# Fitting a nanobody to a Rieske domain-containing protein

How can a binder cover exposed hydrocarbon while satisfying the polar groups beside it? This site on a Rieske domain-containing protein from Bacteroidota poses that problem: leucine, methionine and valine lie among acidic side chains and loops with accessible backbone.

Target sequence: MMHKKRLIILLVFTSAFFSCQKDTHPVPNVYVNIYINVTSTQYIELNNIGGWLYLTGGYNGIIVYRRSLNEFMAFDRACPHHPYNSPALDVDASGMLAECSDCGSSFLLYDGTVVQGPANLPLKAYRTIFDGIHLRIYN

Starting nanobody: QVQLAESGGGLVQPGGSLRLSCSASGGNVVLIIMGWYRQAPGKQRELVASIFLLGIPLTNYADSVKGRFTISRDNVEKRVYLEMNNLKPEDTAVYYCNAYRNRRDYWGQGTQVTVSS

Here is the predicted structure of the unmutated complex.
Amino acid sequence: MMHKKRLIILLVFTSAFFSCQKDTHPVPNVYVNIYINVTSTQYIELNNIGGWLYLTGGYNGIIVYRRSLNEFMAFDRACPHHPYNSPALDVDASGMLAECSDCGSSFLLYDGTVVQGPANLPLKAYRTIFDGIHLRIYN
Amino acid sequence: QVQLAESGGGLVQPGGSLRLSCSASGGNVVLIIMGWYRQAPGKQRELVASIFLLGIPLTNYADSVKGRFTISRDNVEKRVYLEMNNLKPEDTAVYYCNAYRNRRDYWGQGTQVTVSS
Repeated sequence: MMHKKRLIILLVFTSAFFSCQKDTHPVPNVYVNIYINVTSTQYIELNNIGGWLYLTGGYNGIIVYRRSLNEFMAFDRACPHHPYNSPALDVDASGMLAECSDCGSSFLLYDGTVVQGPANLPLKAYRTIFDGIHLRIYN
Repeated sequence: QVQLAESGGGLVQPGGSLRLSCSASGGNVVLIIMGWYRQAPGKQRELVASIFLLGIPLTNYADSVKGRFTISRDNVEKRVYLEMNNLKPEDTAVYYCNAYRNRRDYWGQGTQVTVSS
């Protein structure tokens, strides 16, 4: 009867280790579920490929970027290098990069990948679905 | 010490075409983005076109020039080009080559483009 209790304790410890390994991205998870009618005049920047705008939401704000006719990218504005107590990322003058004013990391809006460190992880991305009129941004 | 040299500006009739060229020289810095900005008298400098230099040649254009202007690059020669077609009087400005690395911008001296009958 004593062997069963020892086995249960070992299984519990093993489960805790695997659970901790799932959350590797340093930007905290917050609930996101946003709907946009892209034909609305308040979202006119999103009518063009390469267009972008900021939304409230996520951990430190959201960048929405129209990658192609049918595709949008949505990223948290928190810098992956130091997401706590840092300024929101800003889109650069070329319209192609998100930049951290504190550490100087830059990220390509096309896919969220690091262009210039010290960051070594991509932007936190949100899922998107677009039906030709309505864009949903969620996690 | 990146240095940018523009060429190809001039006077052209409405509906005409020009090709601007910019060469980058000097320095050991790997450039990330090159592009063209323009400034008309009494207006702020505005983006015309930009091109990504590291990998796929992603481009971005101002709405006012889409379909008429094309940016391209030659990474071997460290040059970018702006093909300007169907030019309009509103395109009259000084055109500046820009290069970008590490939150620093490098600018050419500018080349005048004048679209007038």

Structures and outcomes are computed rather than measured, with each substitution judged by how the predicted interface scores. Numbering is sequential along each chain and follows no antibody scheme. Each design is compared with the parent sequence, the best so far, and replaces it only after a predicted gain.

## 1. What does F52L + R103Q do?

The pair gives a predicted loss. In CDR2, Phe52 rests against target Leu108 and Val115, whereas the smaller leucine reaches only Leu108. In CDR3, glutamine trades Arg103's hydrogen bond to the target's Ser101 backbone for one to its Cys100 backbone. Either change could be responsible.

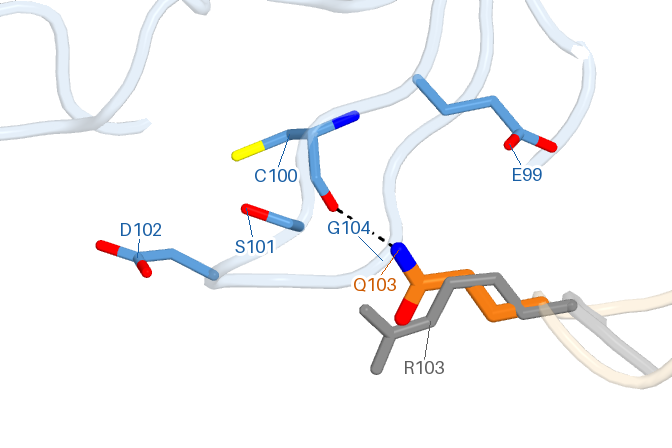
R103Q, with the old side chain gray, the new one orange, and target Glu99, Cys100, Ser101, Asp102 and Gly104 blue. Each close-up shows one of several predicted models, with close polar atoms joined by dashes; the text goes by what most predictions agree on, which may be fewer bonds.

## 2. How does N102S fare?

The score is essentially unchanged, so the parent sequence stays. Serine keeps this CDR3 position's hydrogen bonding to target Gln116 but loses asparagine's packing against it, suggesting that the packing matters little.

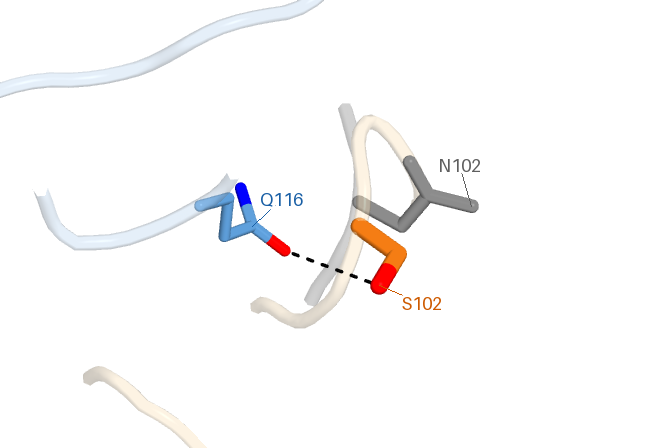
N102S beside target Gln116.

## 3. What follows from I33L + I51R?

A large predicted loss follows, and the nanobody cannot be placed reliably. In the parent sequence, CDR1's Ile33 lies against target Ser94, Met96 and Leu97, while CDR2's Ile51 only grazes Met96. Altered branching or the new charge could be at fault.

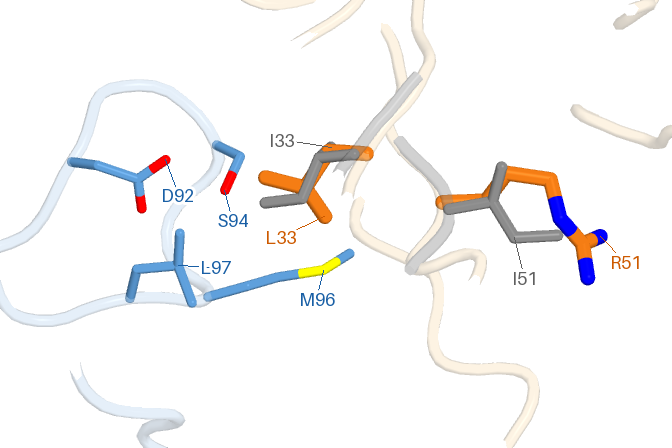
I33L + I51R with target Asp92, Ser94, Met96 and Leu97.

## 4. How does S50N + R101I compare?

It is far inferior by the score, with no dependable binding arrangement. CDR2's Ser50 normally hydrogen-bonds to the backbone of target Ser94, and CDR3's Arg101 hardly meets target Gln116. Serine's closer involvement makes its replacement a suspect, though this pair cannot establish that.

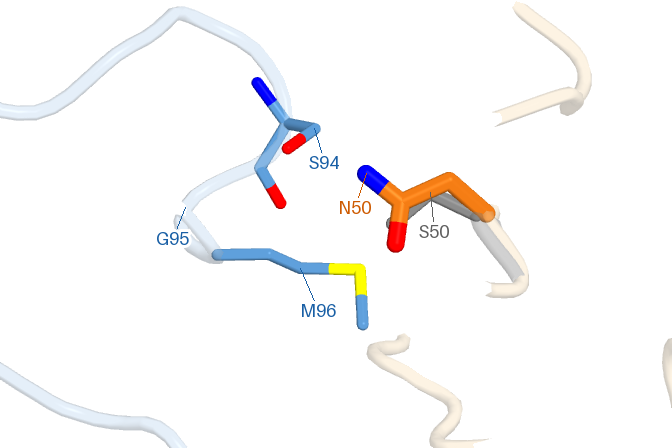
S50N laid onto the parent pose, near target Ser94, Gly95 and Met96.

## 5. What happens with I32F?

This substitution is expected to hurt badly. Ile32 in CDR1 makes a hydrophobic contact with target Val115, but with phenylalanine the complex becomes uncertain. Both side chains are nonpolar, so the ring's size or shape is the likely problem.

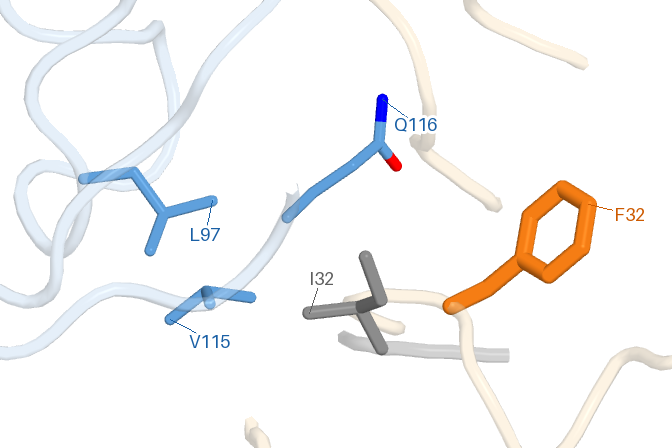
I32F near target Leu97, Val115 and Gln116.

## 6. Where does L58F + R103Q lead?

It leads to a large predicted loss. The parent sequence sets CDR2's Leu58 against target Leu108 and Tyr110, and Arg103 against target Ser101 and Gly104. The new design has no trustworthy placement. R103Q retains one in design 1, hinting that the bulkier Phe58 contributes.

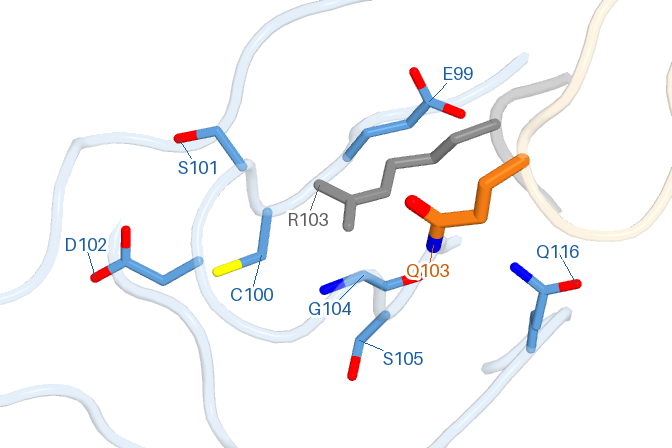
R103Q laid onto the parent pose, with target Glu99 through Asp102, Gly104, Ser105 and Gln116.

## 7. What is the effect of N102Q + R103E?

The design is far inferior by the score, and its orientation is unresolved. It lengthens the amide facing target Gln116 and reverses the charge beside target Ser101. Repulsion from the target's nearby Glu99 and Asp102 is plausible, but neither substitution is isolated.

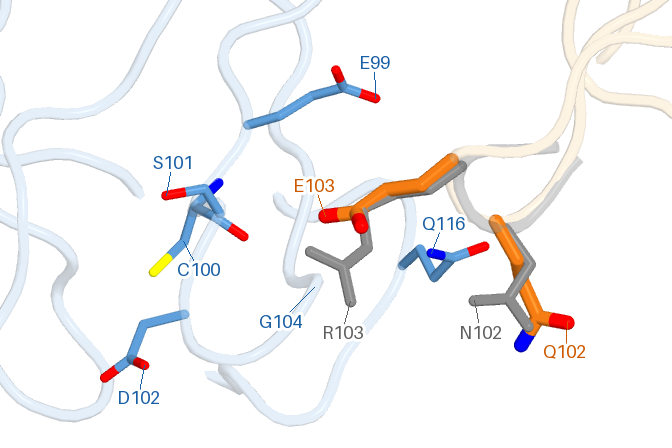
N102Q + R103E with target Glu99, Ser101, Asp102, Gly104 and Gln116.

## 8. What does L58E do?

It brings a large predicted loss. Leu58 covers target Leu108 and Tyr110, whereas glutamate yields no reliable complex. Burying a carboxylate against this largely nonpolar patch would probably cost it its hydration with little in return.

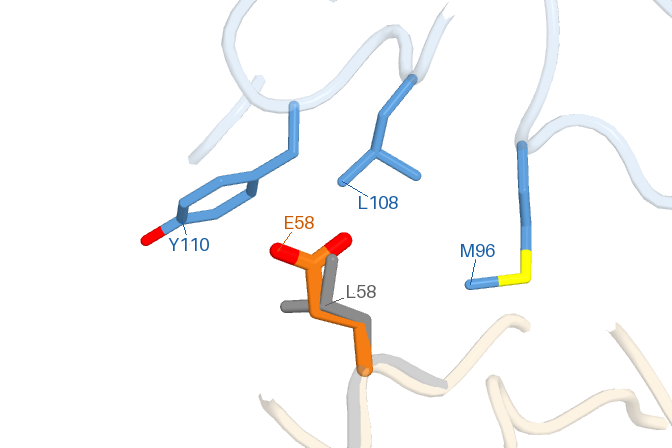
L58E laid onto the parent pose, facing target Met96, Leu108 and Tyr110.

## 9. How does Y100W fare?

Tryptophan at this CDR3 position is expected to hurt. Like tyrosine, it touches target Leu97 and hydrogen-bonds to target Glu99, and it adds packing against Glu99. Binder Tyr37 and Ser50 also gain packing against target Ala93 and Ser94, respectively. These contacts do not explain the loss.

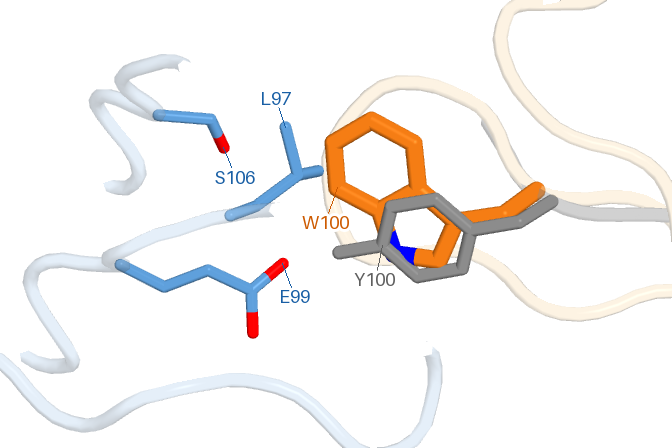
Y100W with target Leu97, Glu99 and Ser106.

## 10. What follows from I33T + R101H?

The result is a predicted gain, and both substitutions enter the parent sequence. The smaller, more polar Thr33 keeps isoleucine's contact with target Met96 but gives up Ser94 and Leu97. His101, like arginine, only brushes target Gln116.

Elsewhere, binder Tyr37 and Ser50 settle against target Ala93 and Ser94, and Arg103 gains a hydrogen bond to the target's Asp102 backbone. The nanobody may seat better overall, but neither substitution can take sole credit.

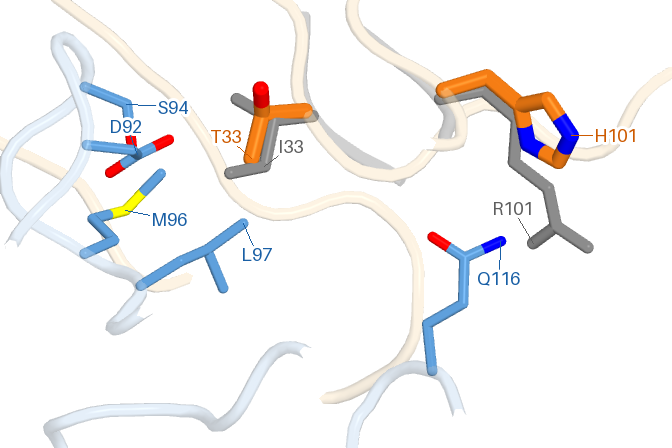
I33T + R101H with target Asp92, Ser94, Met96, Leu97 and Gln116.

## 11. How does Y100H compare?

It is superior by the score and is carried forward. Histidine keeps the hydrogen bond to target Glu99 while shedding tyrosine's contact with target Leu97. Binder Arg103 gains packing against target Ser101 and loses its bond to target Asp102. Taken with Y100W, this suggests that a compact polar ring suits the position better than a broad one.

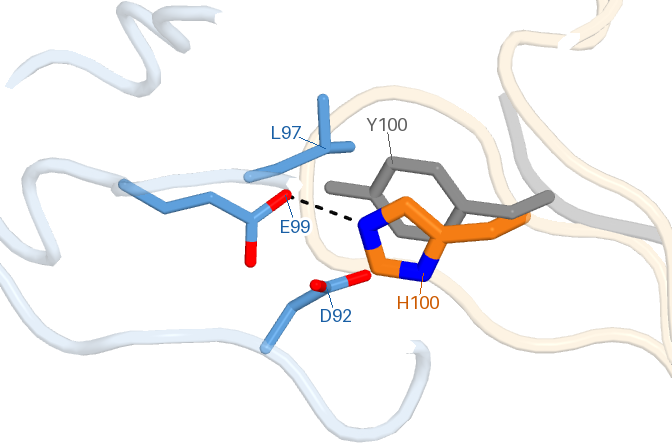
Y100H near target Asp92, Leu97 and Glu99.

## 12. What happens with H100K + R103L?

The predicted loss is large, and no convincing complex emerges. In the parent sequence, His100 hydrogen-bonds to target Glu99, while Arg103 lies along target Glu99, Ser101 and Gly104 and bonds to the Ser101 backbone. Flexible lysine may not reproduce histidine's geometry, and leucine's side chain cannot hydrogen-bond, but this design does not separate the effects.

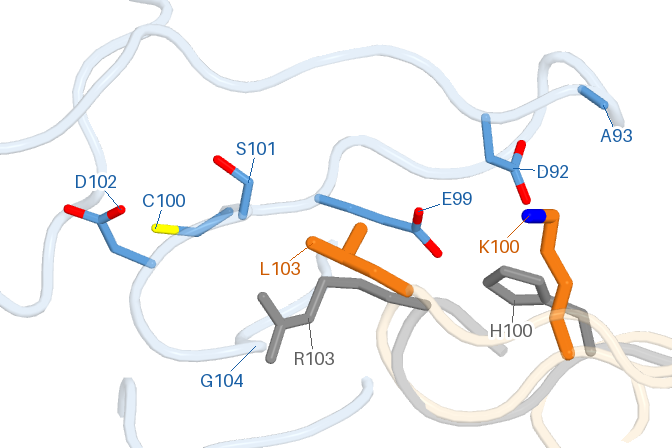
H100K + R103L with target Asp92, Ala93, Glu99, Ser101 and Gly104.

## 13. What is the effect of F52N?

It is expected to hurt greatly. Phe52 now spans target Met96, Leu108 and Val115. With asparagine the nanobody adopts a different pose, in which Asn52 touches and hydrogen-bonds to target Asn47. A small amide apparently cannot replace the ring over the hydrophobic patch.

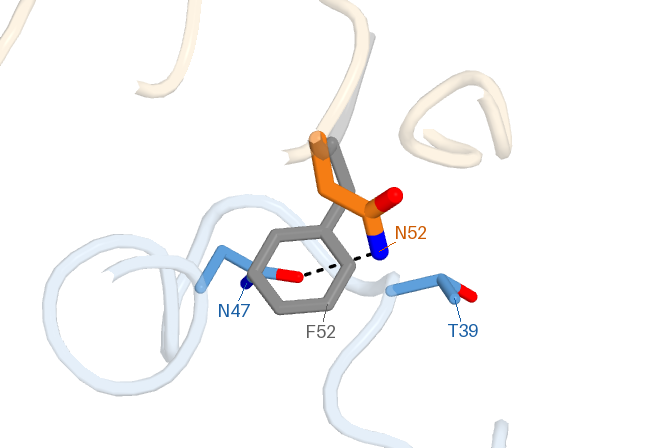
F52N with the old binder laid onto the new pose, near target Thr39 and Asn47.

## 14. What does S50N do alone?

It causes a large predicted loss and leaves the placement in doubt. Ser50 nestles against target Ser94 and hydrogen-bonds to its backbone, probably leaving too little room for an amide. This substitution could also account for the result of design 4.

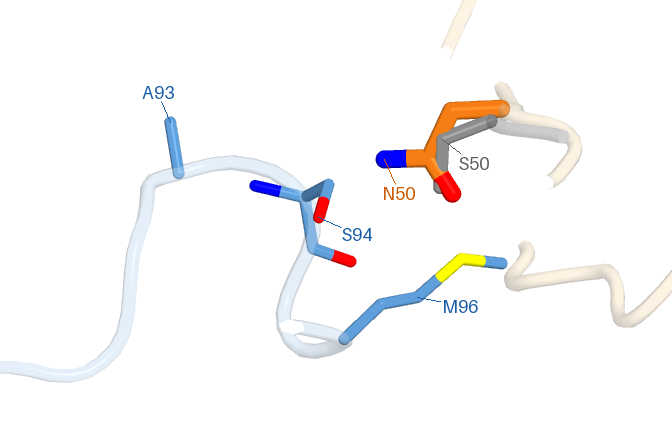
S50N beside target Ala93, Ser94 and Met96.

## 15. Where does I32H + R103I lead?

This design is inferior by the score. His32 retains isoleucine's contacts with target Val115 and Gln116 but loses Leu97. Ile103 touches only target Glu99, giving up arginine's contacts with Ser101 and Gly104. Binder Tyr37 gains a hydrogen bond to the target's Ala93 backbone and binder Asn102 meets target Gly104, apparently without making up the difference.

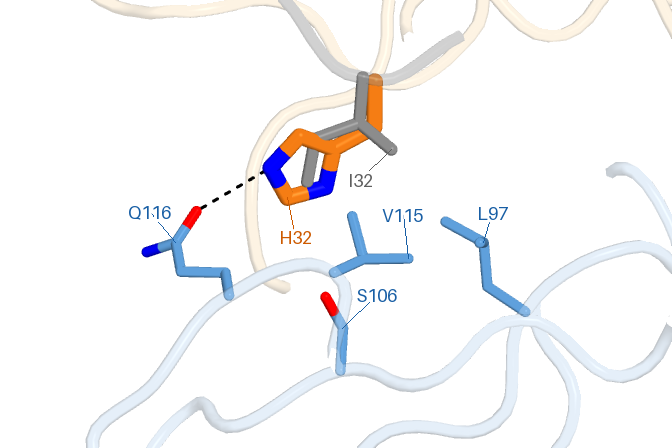
I32H with target Leu97, Ser106, Val115 and Gln116.

## 16. How does I32Y + R103F fare?

The pair is expected to hurt severely. Ile32 fits among target Leu97, Val115 and Gln116, and Arg103 along target Glu99, Ser101 and Gly104. With both rings present, no contacts can be assigned reliably. Crowding at position 32 would agree with I32F, though Phe103 may contribute.

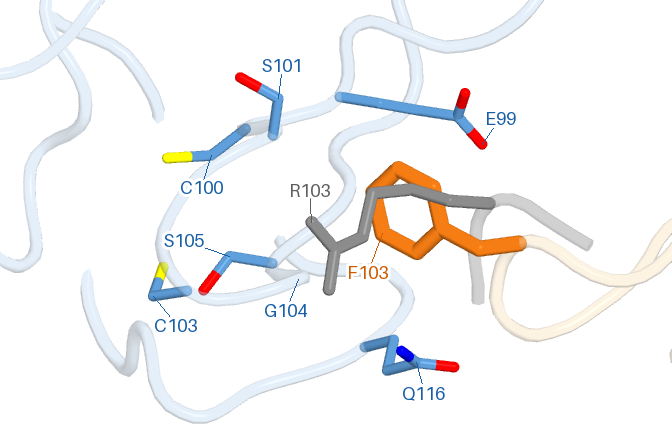
R103F with target Glu99, Ser101, Cys103, Gly104 and Gln116.

## 17. What follows from N102S + R103L?

Together they give a predicted gain, and both are kept. Where Asn102 engages target Gln116, Ser102 instead hydrogen-bonds to the target's Gly104 backbone. Leu103 loses arginine's hydrogen bond but preserves its packing against target Glu99, Ser101 and Gly104, so a positive charge seems unnecessary here.

N102S is neutral in an earlier parent sequence, and R103L accompanies a large loss when paired with H100K. The benefit may therefore depend on the combination or its surroundings.

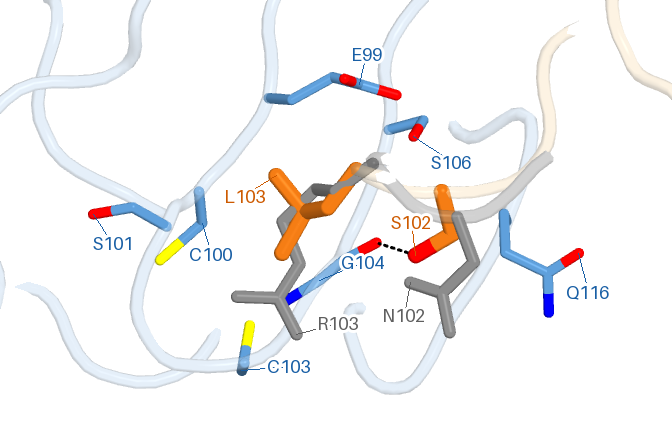
N102S + R103L with target Glu99, Ser101, Gly104, Ser106 and Gln116.

## The resulting nanobody

Design 17 is the best overall, carrying I33T + Y100H + R101H + N102S + R103L. It is far superior to the start by the score, and its interface is predicted with confidence.

Final sequence: QVQLAESGGGLVQPGGSLRLSCSASGGNVVLITMGWYRQAPGKQRELVASIFLLGIPLTNYADSVKGRFTISRDNVEKRVYLEMNNLKPEDTAVYYCNAHHSLRDYWGQGTQVTVSS

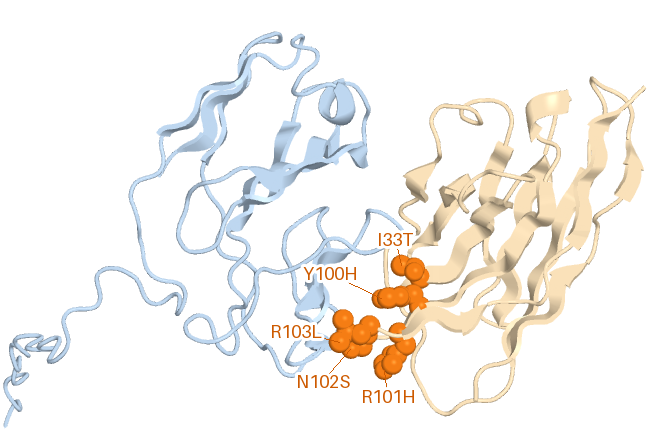
The final complex, with the target pale blue, the binder pale orange, and side chains that differ from the start as orange spheres.

## What this target wants from a binder

The predictions favor a hydrophobic center of well-matched shapes: branched Ile32 against target Leu97 and Val115, aromatic Phe52 over target Met96, Leu108 and Val115, and Leu58 against target Leu108 and Tyr110. Compact Thr33 sits alongside, on target Met96 and Leu97.

Around that center they favor close polar contacts. Small Ser50 joins framework Tyr37 and Asn60 in hydrogen-bonding to the target's Ser94 backbone. Framework Leu47 also touches that serine, and Asp63 bonds to target Asn48, though these framework positions are untested. In CDR3, the preferred arrangement has His100 bonding to target Glu99, with the pair Ser102 and Leu103 meeting the target around Gly104.

The predictions argue against large rings at binder positions 32 and 100, a bulkier amide at 50, a small polar residue at 52 and a negative charge at 58. Here, the fit of a side chain appears to matter more than how many contacts it makes.